The target is a DUF1659 domain-containing protein from Bacillota.

Target sequence: MKTVEKVKLKVSFTINDGEKNVNKSKTYSSINSSASDENLKKAGDAVLTLIEGNNKNVYRIEEAILD

Starting antibody Fv: VH: QVQLVQSGAEVKKPGASVKLSCKASGFIFEMFEYSWVRQAPGQGLEWMGEILALAGIKNYAQKFQGRVTITADTSTSTAYMELSSLRSEDTAVYYCARTDLIRRRRRRVYVRYTFQSWGQGTLVTVSS VL: DIQMTQSPSSLSASVGDKVTITCHASQGTSNTLAWYQQKPGKAPKPLIYADDRLQSGVPSRFSGGGSGADYTLTISSLQPEDFATYYCQQHDDDSYTFGQGTKVEIK

Predicted complex (target, then binder):
């Protein structure tokens, strides 16, 4: 069983920095630990609409205690 | 023209709270991130936190976690910052700033993570 | 949790001098380092983004350099309007961190 203590939203993407493709990410750490995957995906997709790039992904990151 | 116009100066006593506003114009408000950065007299710049207006998602600097609340109202194109439990060391000029995550130049895209547009600053004085 | 250490904290220079300001990050960065200029009573003005990219409208005498954990801002020939305080800044995962600032004064 697990108790989720901390949730983060991370988005990742690949951009061209003028020379080559570069992998980048951005994380939001002030997330309600009860946030659903659906709402996190919507929020992550909103961030990604602001970014012109490819290889776009949305991550839920959890810290949880295992019993 | 891109503008961030902040609310006026505040004088507060220790233990009080302050809520500052930052009205945006000249662009689509919800498409950007907004940060609050403060500067005590004679001191450097200190990032407090940010909000992505479109989704209401936030990051707070560890130092201010628990005392700072950043919000956005898309209907009025306004970002807010509230700092509670004020102390004399919270005396500072508080800036709002817009982050442009993407810079497109010709066929290039850059991720900037920089504060491109700044409000005029709001002086908050906390005195006993 | 990255710490940004600028040096020097202040310097005195004459018009025409070459000025170099350094910024050390406690951990390596991911091409997100920026530089700002601030004059008294005014908000900071962005100069450099992505380590070495010049903001539009910033004179070419300003340049950014460095990589990994050590970065520089160079002013090749100081002008009267360049006397100001300069800050480095980076983004790390979920936060922004500024250096302590470097004040450039008239000698």
């Amino acid at each position: 069983m697990k108790t989720v203590e901390k949730v983060k939203l991370k988005v990742s993407f690949t951009i061209n920095d003028g020379e080559k493709n570069v992998n980048k990410s951005k994380t939001y750490s002030s997330i309600n630990s009860s946030a659903s995957d659906e709402n996190l995906k919507k929020a992550g997709d909103a961030v990604l609409t602001l970014i012109e790039g490819n290889n776009k992904n949305v991550y839920r990151i959890e810290e949880a205690i295992l019993d | 023209q891109v503008q961030l116009v902040q609310s006026g100066a505040e004088v507060k006593k220790p233990g009080a709270s302050v809520k500052l506003s930052c009205k945006a114009s000249g662009f689509i408000f919800e498409m950007f991130e907004y940060s609050w950065v403060r500067q005590a007299p004679g001191q450097g710049l200190e990032w407090m936190g940010e909000i992505l207006a479109l989704a209401g998602i936030k990051n707070y600097a560890q130092k201010f976690q628990g005392r700072v609340t950043i919000t956005a109202d898309t209907s009025t194109s306004t970002a807010y910052m509230e700092l509670s439990s004020l102390r004399s060391e919270d005396t500072a000029v508080y800036y709002c700033a817009r982050t442009d995550l993407i810079r497109r130049r010709r066929r290039r895209v850059y991720v900037r993570y920089t504060f491109q547009s700044w409000g005029q600053g709001t002086l908050v004085t906390v005195s006993s | 949790d990255i710490q940004m250490t600028q040096s020097p904290s202040s310097l005195s220079a004459s018009v025409g001098d070459k000025v170099t300001i350094t910024c050390h990050a406690s951990q390596g960065t991911s091409n997100t380092l920026a530089w700002y200029q601030q004059k008294p009573g005014k908000a900071p003005k962005p100069l450099i983004y992505a380590d070495d990219r010049l903001q539009s409208g910033v004179p070419s005498r300003f340049s950014g350099g460095g990589s990994g954990a050590d970065y520089t801002l160079t002013i090749s020939s100081l002008q009267p309007e360049d006397f100001a305080t300069y800050y480095c800044q980076q983004h790390d995962d979920d936060s922004y961190t500024f250096g302590q600032g470097t004040k450039v004064e008239i000698k």

Every structure and outcome here comes from computation, with nothing measured in the lab.

## Step 1: Tyrosine, methionine and leucine

The first variant has heavy-chain I to Y at position 57, N to M at position 59 and I to L at position 102 (numbering runs sequentially along each chain). It is predicted to bind more weakly than its parent, the starting design.

Y57 adds contact with target L9 and L40, but M59 cannot make asparagine's hydrogen bonds to the target backbone at T27 and S29. L102 still meets target I51, while contacts with the target helix at A43, A46 and L50 disappear. These losses may outweigh the gains, and the parent stays.

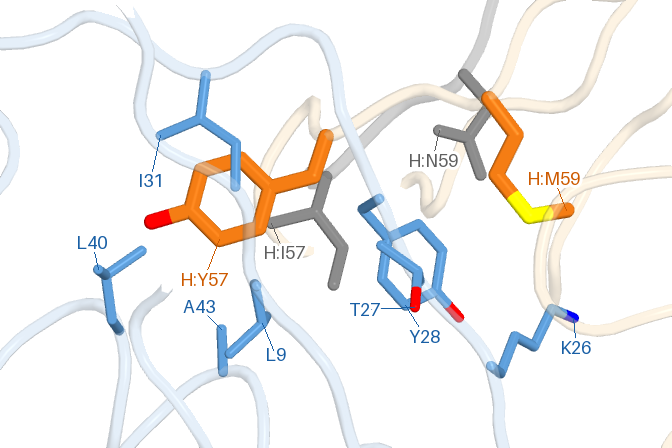
Heavy-chain I to Y at position 57 and N to M at position 59 near target L9, T27 and Y28, with old side chains gray, new ones orange and target residues blue. The close-ups each come from a single predicted structure, whose polar contacts are dashed; the description keeps to bonds found in a majority of the models.

## Step 2: Two backbone partners

With heavy-chain K to M at position 58 and V to T at position 109, the variant is expected to roughly match the parent, which is kept.

T109 preserves the backbone hydrogen bond to target N16 and leans on target I15. M58 loses its backbone bond to target S30, with no evident net cost.

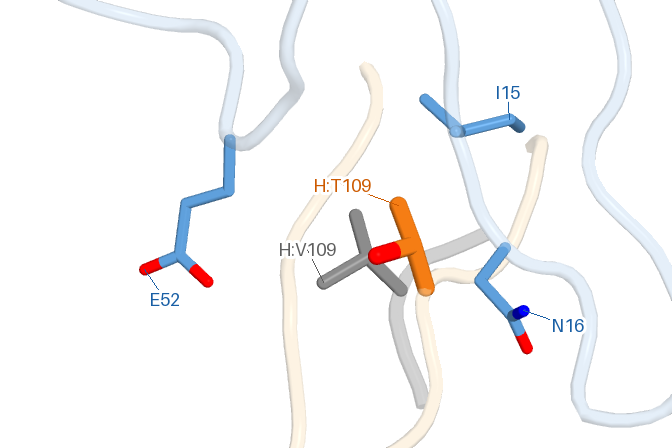
Heavy-chain V to T at position 109, beside target I15, N16 and E52.

## Step 3: Tryptophan and glycine

Heavy-chain L to W at position 54 and V to G at position 109 leave the predicted hold far looser.

In the parent, L54 rests against target A46 and V109 pairs with the backbone of target N16. The variant cannot be placed reliably, so crowding by tryptophan and a floppier loop are only guesses. Both substitutions are dropped.

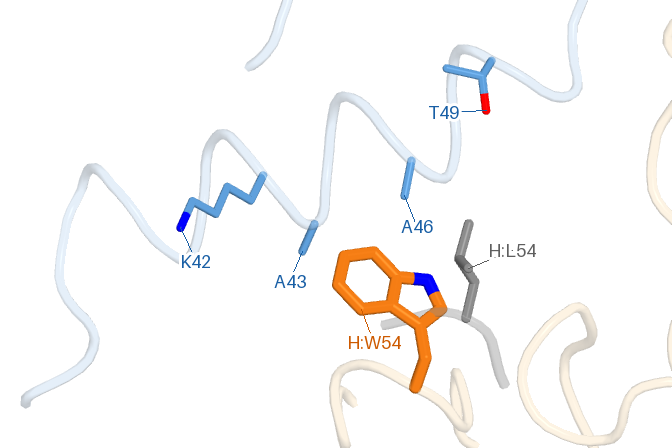
Heavy-chain L to W at position 54, near target K42, A43, A46 and T49.

## Step 4: Facing the helix

Heavy-chain M to R at position 31 and A to L at position 55 yield a binder predicted to grip more firmly. It becomes the parent.

Where A55 meets only target A43, L55 also covers A46. Small alanines leave room on a helix surface, which leucine plausibly fills. R31 only grazes target L50, where methionine sat snugly, so leucine looks the likelier contributor, though neither is tested alone.

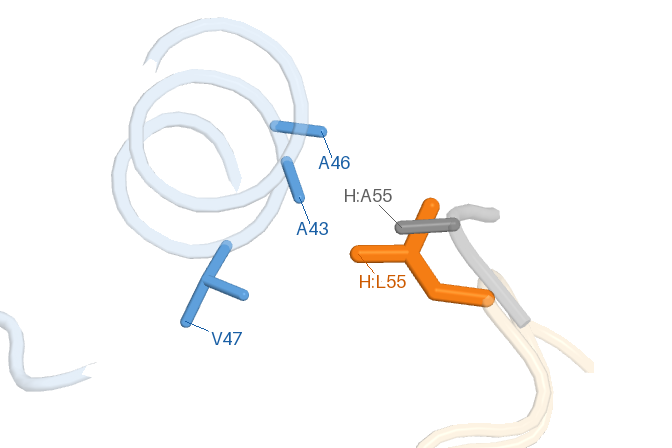
Heavy-chain A to L at position 55, with target A43, A46 and V47.

## Step 5: Beta-branched side chains

Introduced together, heavy-chain L to I at position 54, heavy-chain V to T at position 111 and light-chain D to I at position 93 impair predicted binding.

I54 lets go of target L50, and the more polar T111 retreats from target I15 and K24. I93 keeps the backbone pairing with target T27 but loses the hydrogen bond to S25. Any of these could matter, and none of the substitutions is kept.

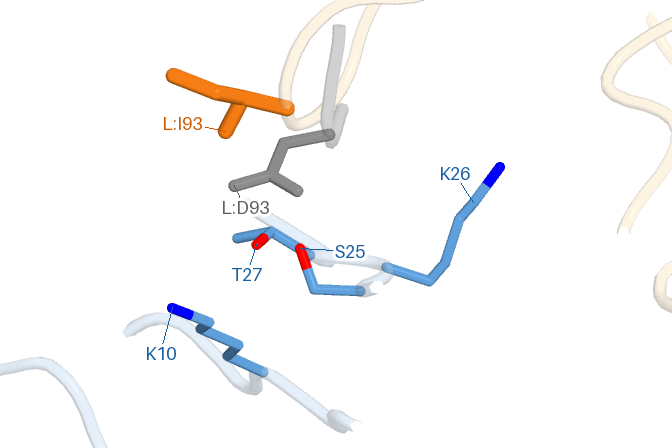
Light-chain D to I at position 93, near target S25, K26 and T27.

## Step 6: Valine and two tyrosines

Modelling says that heavy-chain L to V at position 55, heavy-chain R to Y at position 104 and light-chain D to Y at position 94 weaken the interface.

The shorter V55 loses target A43 and hardly reaches A46. Y104 gives up arginine's salt bridge to target E52, and Y94 loses the hydrogen bond to target S29. The parent stands.

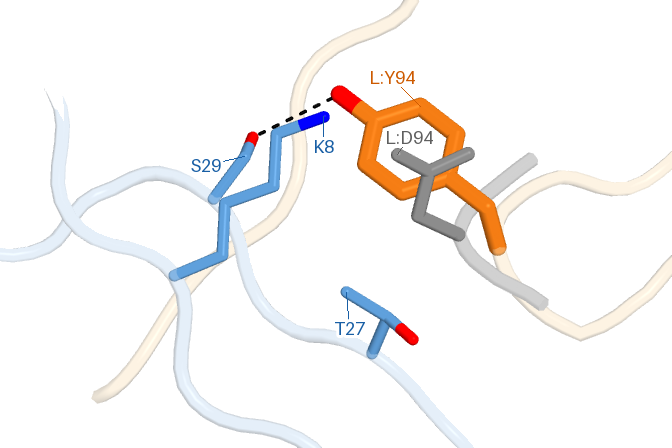
Light-chain D to Y at position 94, near target K8, T27 and S29.

## Step 7: Larger residues in three loops

The next variant carries heavy-chain L to W at position 52, heavy-chain V to H at position 109 and light-chain D to Q at position 94. It is predicted to be a far weaker binder and is discarded.

The parent's residues contact target Y28, I15 and the T27/S29 pair, respectively. With no trustworthy model of the new complex, contacts cannot explain the drop.

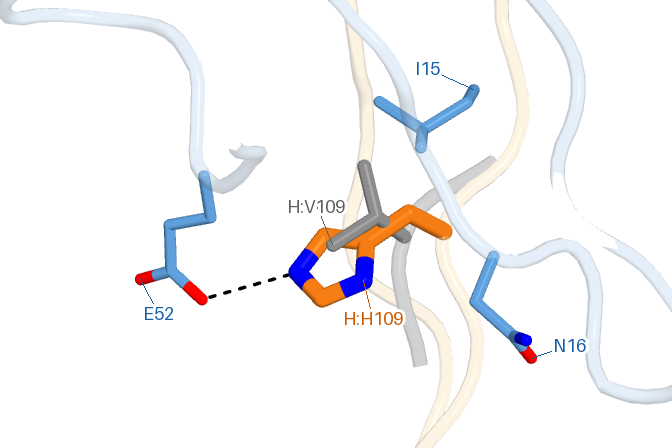
Heavy-chain V to H at position 109, with target I15, N16 and E52.

## Step 8: Glutamine and glutamate

If heavy-chain I to Q at position 102 and light-chain D to E at position 93 go ahead, the parent is expected to be outperformed. Both are carried forward.

Q102 gives up target F13 but stays against I51 and hydrogen-bonds to the backbone of E52. Glutamine may suit this spot because its carbon stem can pack while its amide finds a polar partner. E93 loses the bond to target S25 but settles against T27, keeping their backbone pairing.

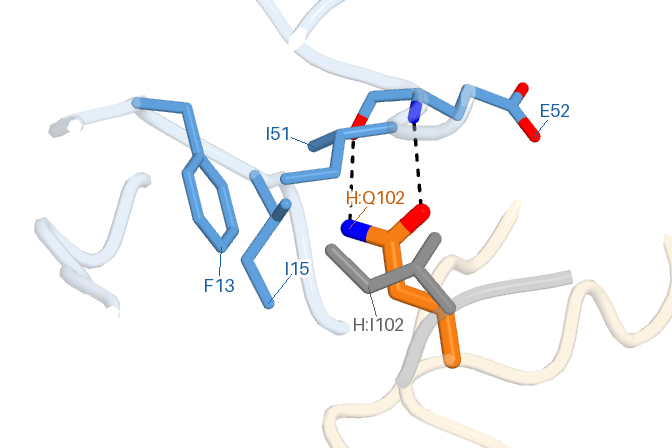
Heavy-chain I to Q at position 102, among target F13, I51 and E52.

## Step 9: Around target Y28

Heavy-chain E to S at position 33, I to F at position 57 and N to L at position 59 leave the modelled hold much looser.

S33 loses both the salt bridge to target K26 and the hydrogen bond to Y28. L59 cannot bond to the target backbone at T27 and S29. F57 reaches more hydrophobic surface, including target L9 and I31, but that apparently cannot replace the polar network. The parent remains.

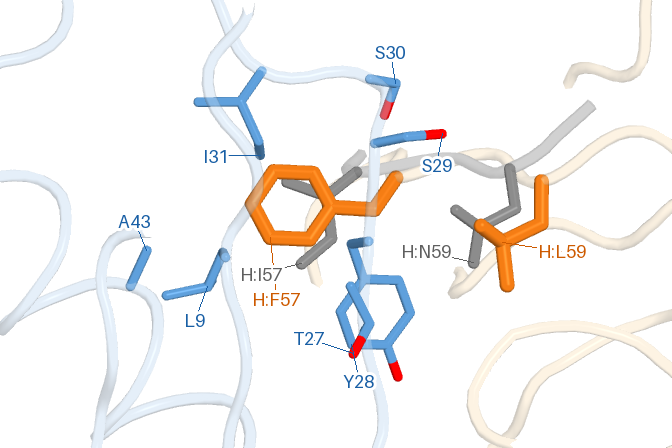
Heavy-chain I to F at position 57 and N to L at position 59, around target L9, T27, Y28 and S29.

## Step 10: Shifting charge in CDR-H2

Heavy-chain E to S at position 50 and L to R at position 55 yield a far weaker predicted grip, and neither is kept.

They remove another salt-bridge partner of target K26 and put a charge where leucine covered target A43 and A46. Either could be costly, but the variant's placement is too uncertain to tell.

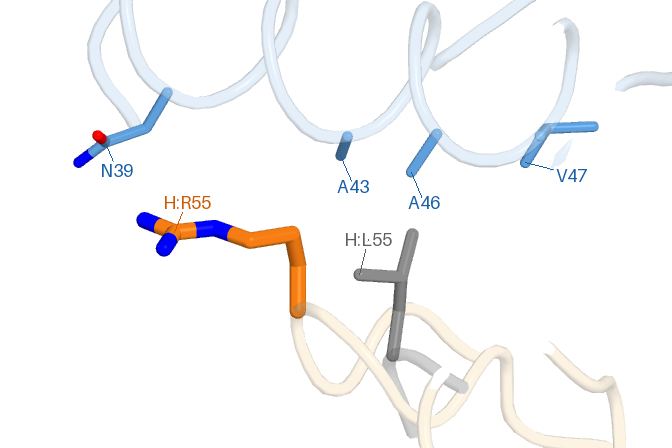
Heavy-chain L to R at position 55, near target N39, A43 and A46.

## Step 11: Two methionines

Heavy-chain E to M at position 30 and L to M at position 54 have essentially no effect on predicted binding, so the parent stays.

Position 30 makes no lasting target contact either way. M54 lies against target A46 and L50 just as leucine does, consistent with an exchange of similarly sized hydrophobic groups.

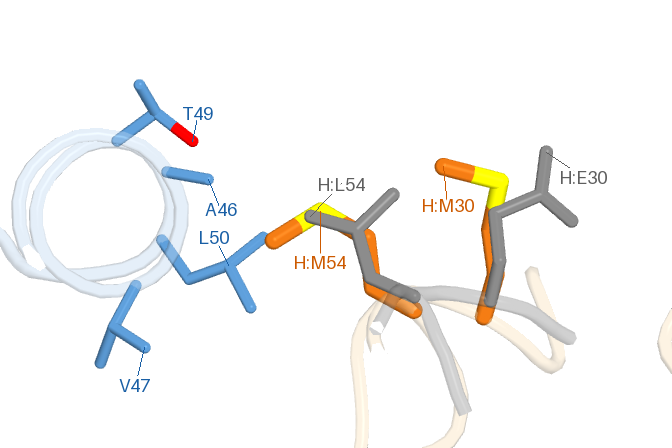
Heavy-chain L to M at position 54 and E to M at position 30, with target A46 and L50.

## Step 12: Isoleucine and arginine

According to the model, heavy-chain L to I at position 55 and Q to R at position 102 weaken the interface.

I55 still covers target A43 and A46. R102 remains beside target I51 and E52, but loses the backbone hydrogen bond and forms no salt bridge in return. That may contribute, as may heavy-chain L52 slipping off target Y28. The parent is retained.

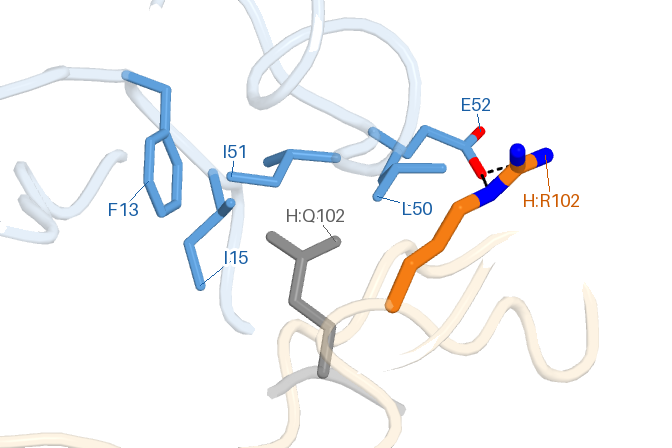
Heavy-chain Q to R at position 102, near target L50, I51 and E52.

## Step 13: Aspartate and serine

A variant with heavy-chain Y to D at position 110 and light-chain D to S at position 94 is predicted to bind about as well as the parent, which it does not replace.

D110 only brushes target D17, where tyrosine rested, and S94 loses the bond to target S29. New hydrogen bonds may compensate: light-chain R53 reaches the backbone of target D17, and light-chain E93 reaches target S25.

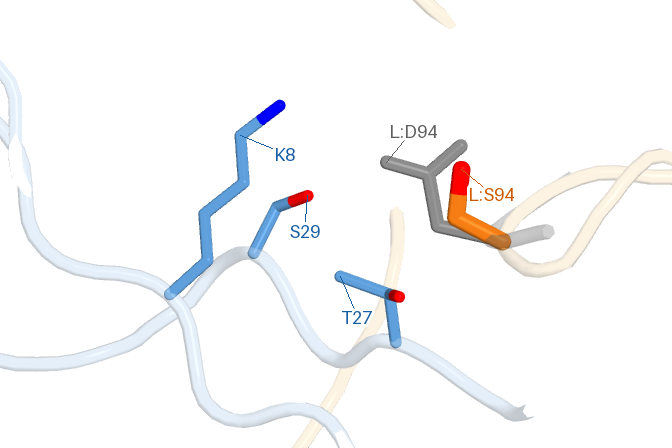
Light-chain D to S at position 94, beside target K8, T27 and S29.

## Step 14: Two smaller side chains

If heavy-chain I to T at position 57 and Y to V at position 110 go ahead, the parent is expected to be much the better binder, so it stays.

T57 still touches target Y28, while V110 loses target D17. Since position 110 largely released that contact in step 13 with little net effect, suspicion falls on the smaller, polar threonine. The contacts alone do not account for so large a drop.

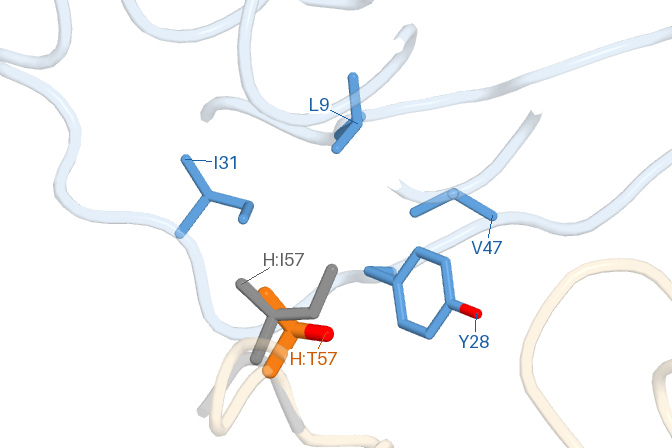
Heavy-chain I to T at position 57, among target L9, Y28, I31 and V47.

## Step 15: Leucine, glycine and tryptophan

Heavy-chain I to L at position 57, R to G at position 108 and Y to W at position 113 leave the predicted hold tighter. This is the new parent.

L57 keeps target Y28 and adds L9. W113 trades a hydrogen bond to the backbone of target S25 for packing against F13, S25 and K26, while G108 mostly releases target D17 and G18. Better hydrophobic packing is a plausible explanation, though the credit cannot be divided.

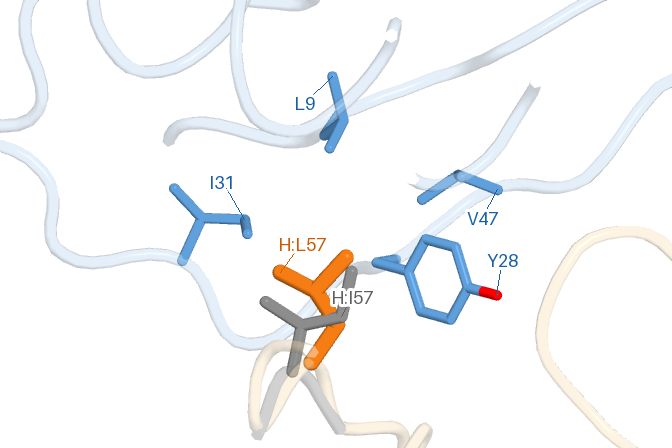
Heavy-chain I to L at position 57, among target L9, Y28, I31 and V47.

## Step 16: Two aromatic rings

Heavy-chain L to F at position 52 and V to Y at position 109 yield a binder predicted to grip less firmly, and both are dropped.

F52 meets target V47 and L50 instead of Y28. Y109 keeps the backbone bond to target N16 but loses I15. The rings may be too bulky to sit where the aliphatic side chains did.

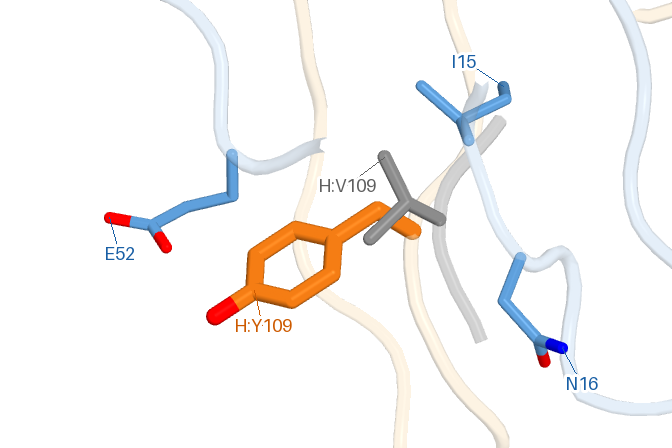
Heavy-chain V to Y at position 109, beside target I15, N16 and E52.

## What this target wants

The best design comes from step 15 and is predicted to bind far better than the start. It carries heavy-chain R31, L55, L57, Q102, G108 and W113, plus light-chain E93.

Final sequence: VH: QVQLVQSGAEVKKPGASVKLSCKASGFIFERFEYSWVRQAPGQGLEWMGEILALLGLKNYAQKFQGRVTITADTSTSTAYMELSSLRSEDTAVYYCARTDLQRRRRRGVYVRWTFQSWGQGTLVTVSS VL: DIQMTQSPSSLSASVGDKVTITCHASQGTSNTLAWYQQKPGKAPKPLIYADDRLQSGVPSRFSGGGSGADYTLTISSLQPEDFATYYCQQHDEDSYTFGQGTKVEIK

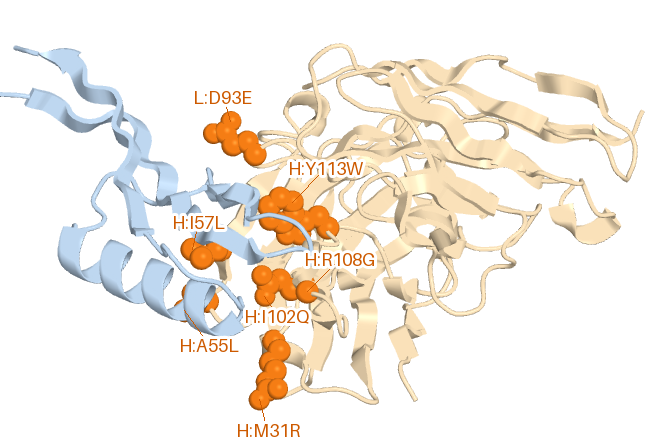
The final complex, with the target pale blue, the binder pale orange and side chains that differ from the start as orange spheres.

Because the substitutions came in groups, preferences at single positions are inferences. The predictions favor a polar core: acidic heavy-chain E33 and E50 around target K26, and the amide of heavy-chain N59 on the nearby target backbone. At target E52, they favor heavy-chain Q102 for the backbone and R104 for the charge. Backbone pairing joins heavy-chain V109 to target N16 and light-chain E93 to target T27.

Around these, the predictions favor well-fitted hydrophobic heavy-chain residues: leucine at 55 and leucine or methionine at 54 against the target helix, leucines at 52 and 57 beside target Y28, and V111 and W113 against target F13. They disfavor designs that strip the polar core, put aromatic rings at heavy-chain 52, 54, 57 or 109, make 57 small and polar, or exchange L55 for valine, isoleucine or arginine.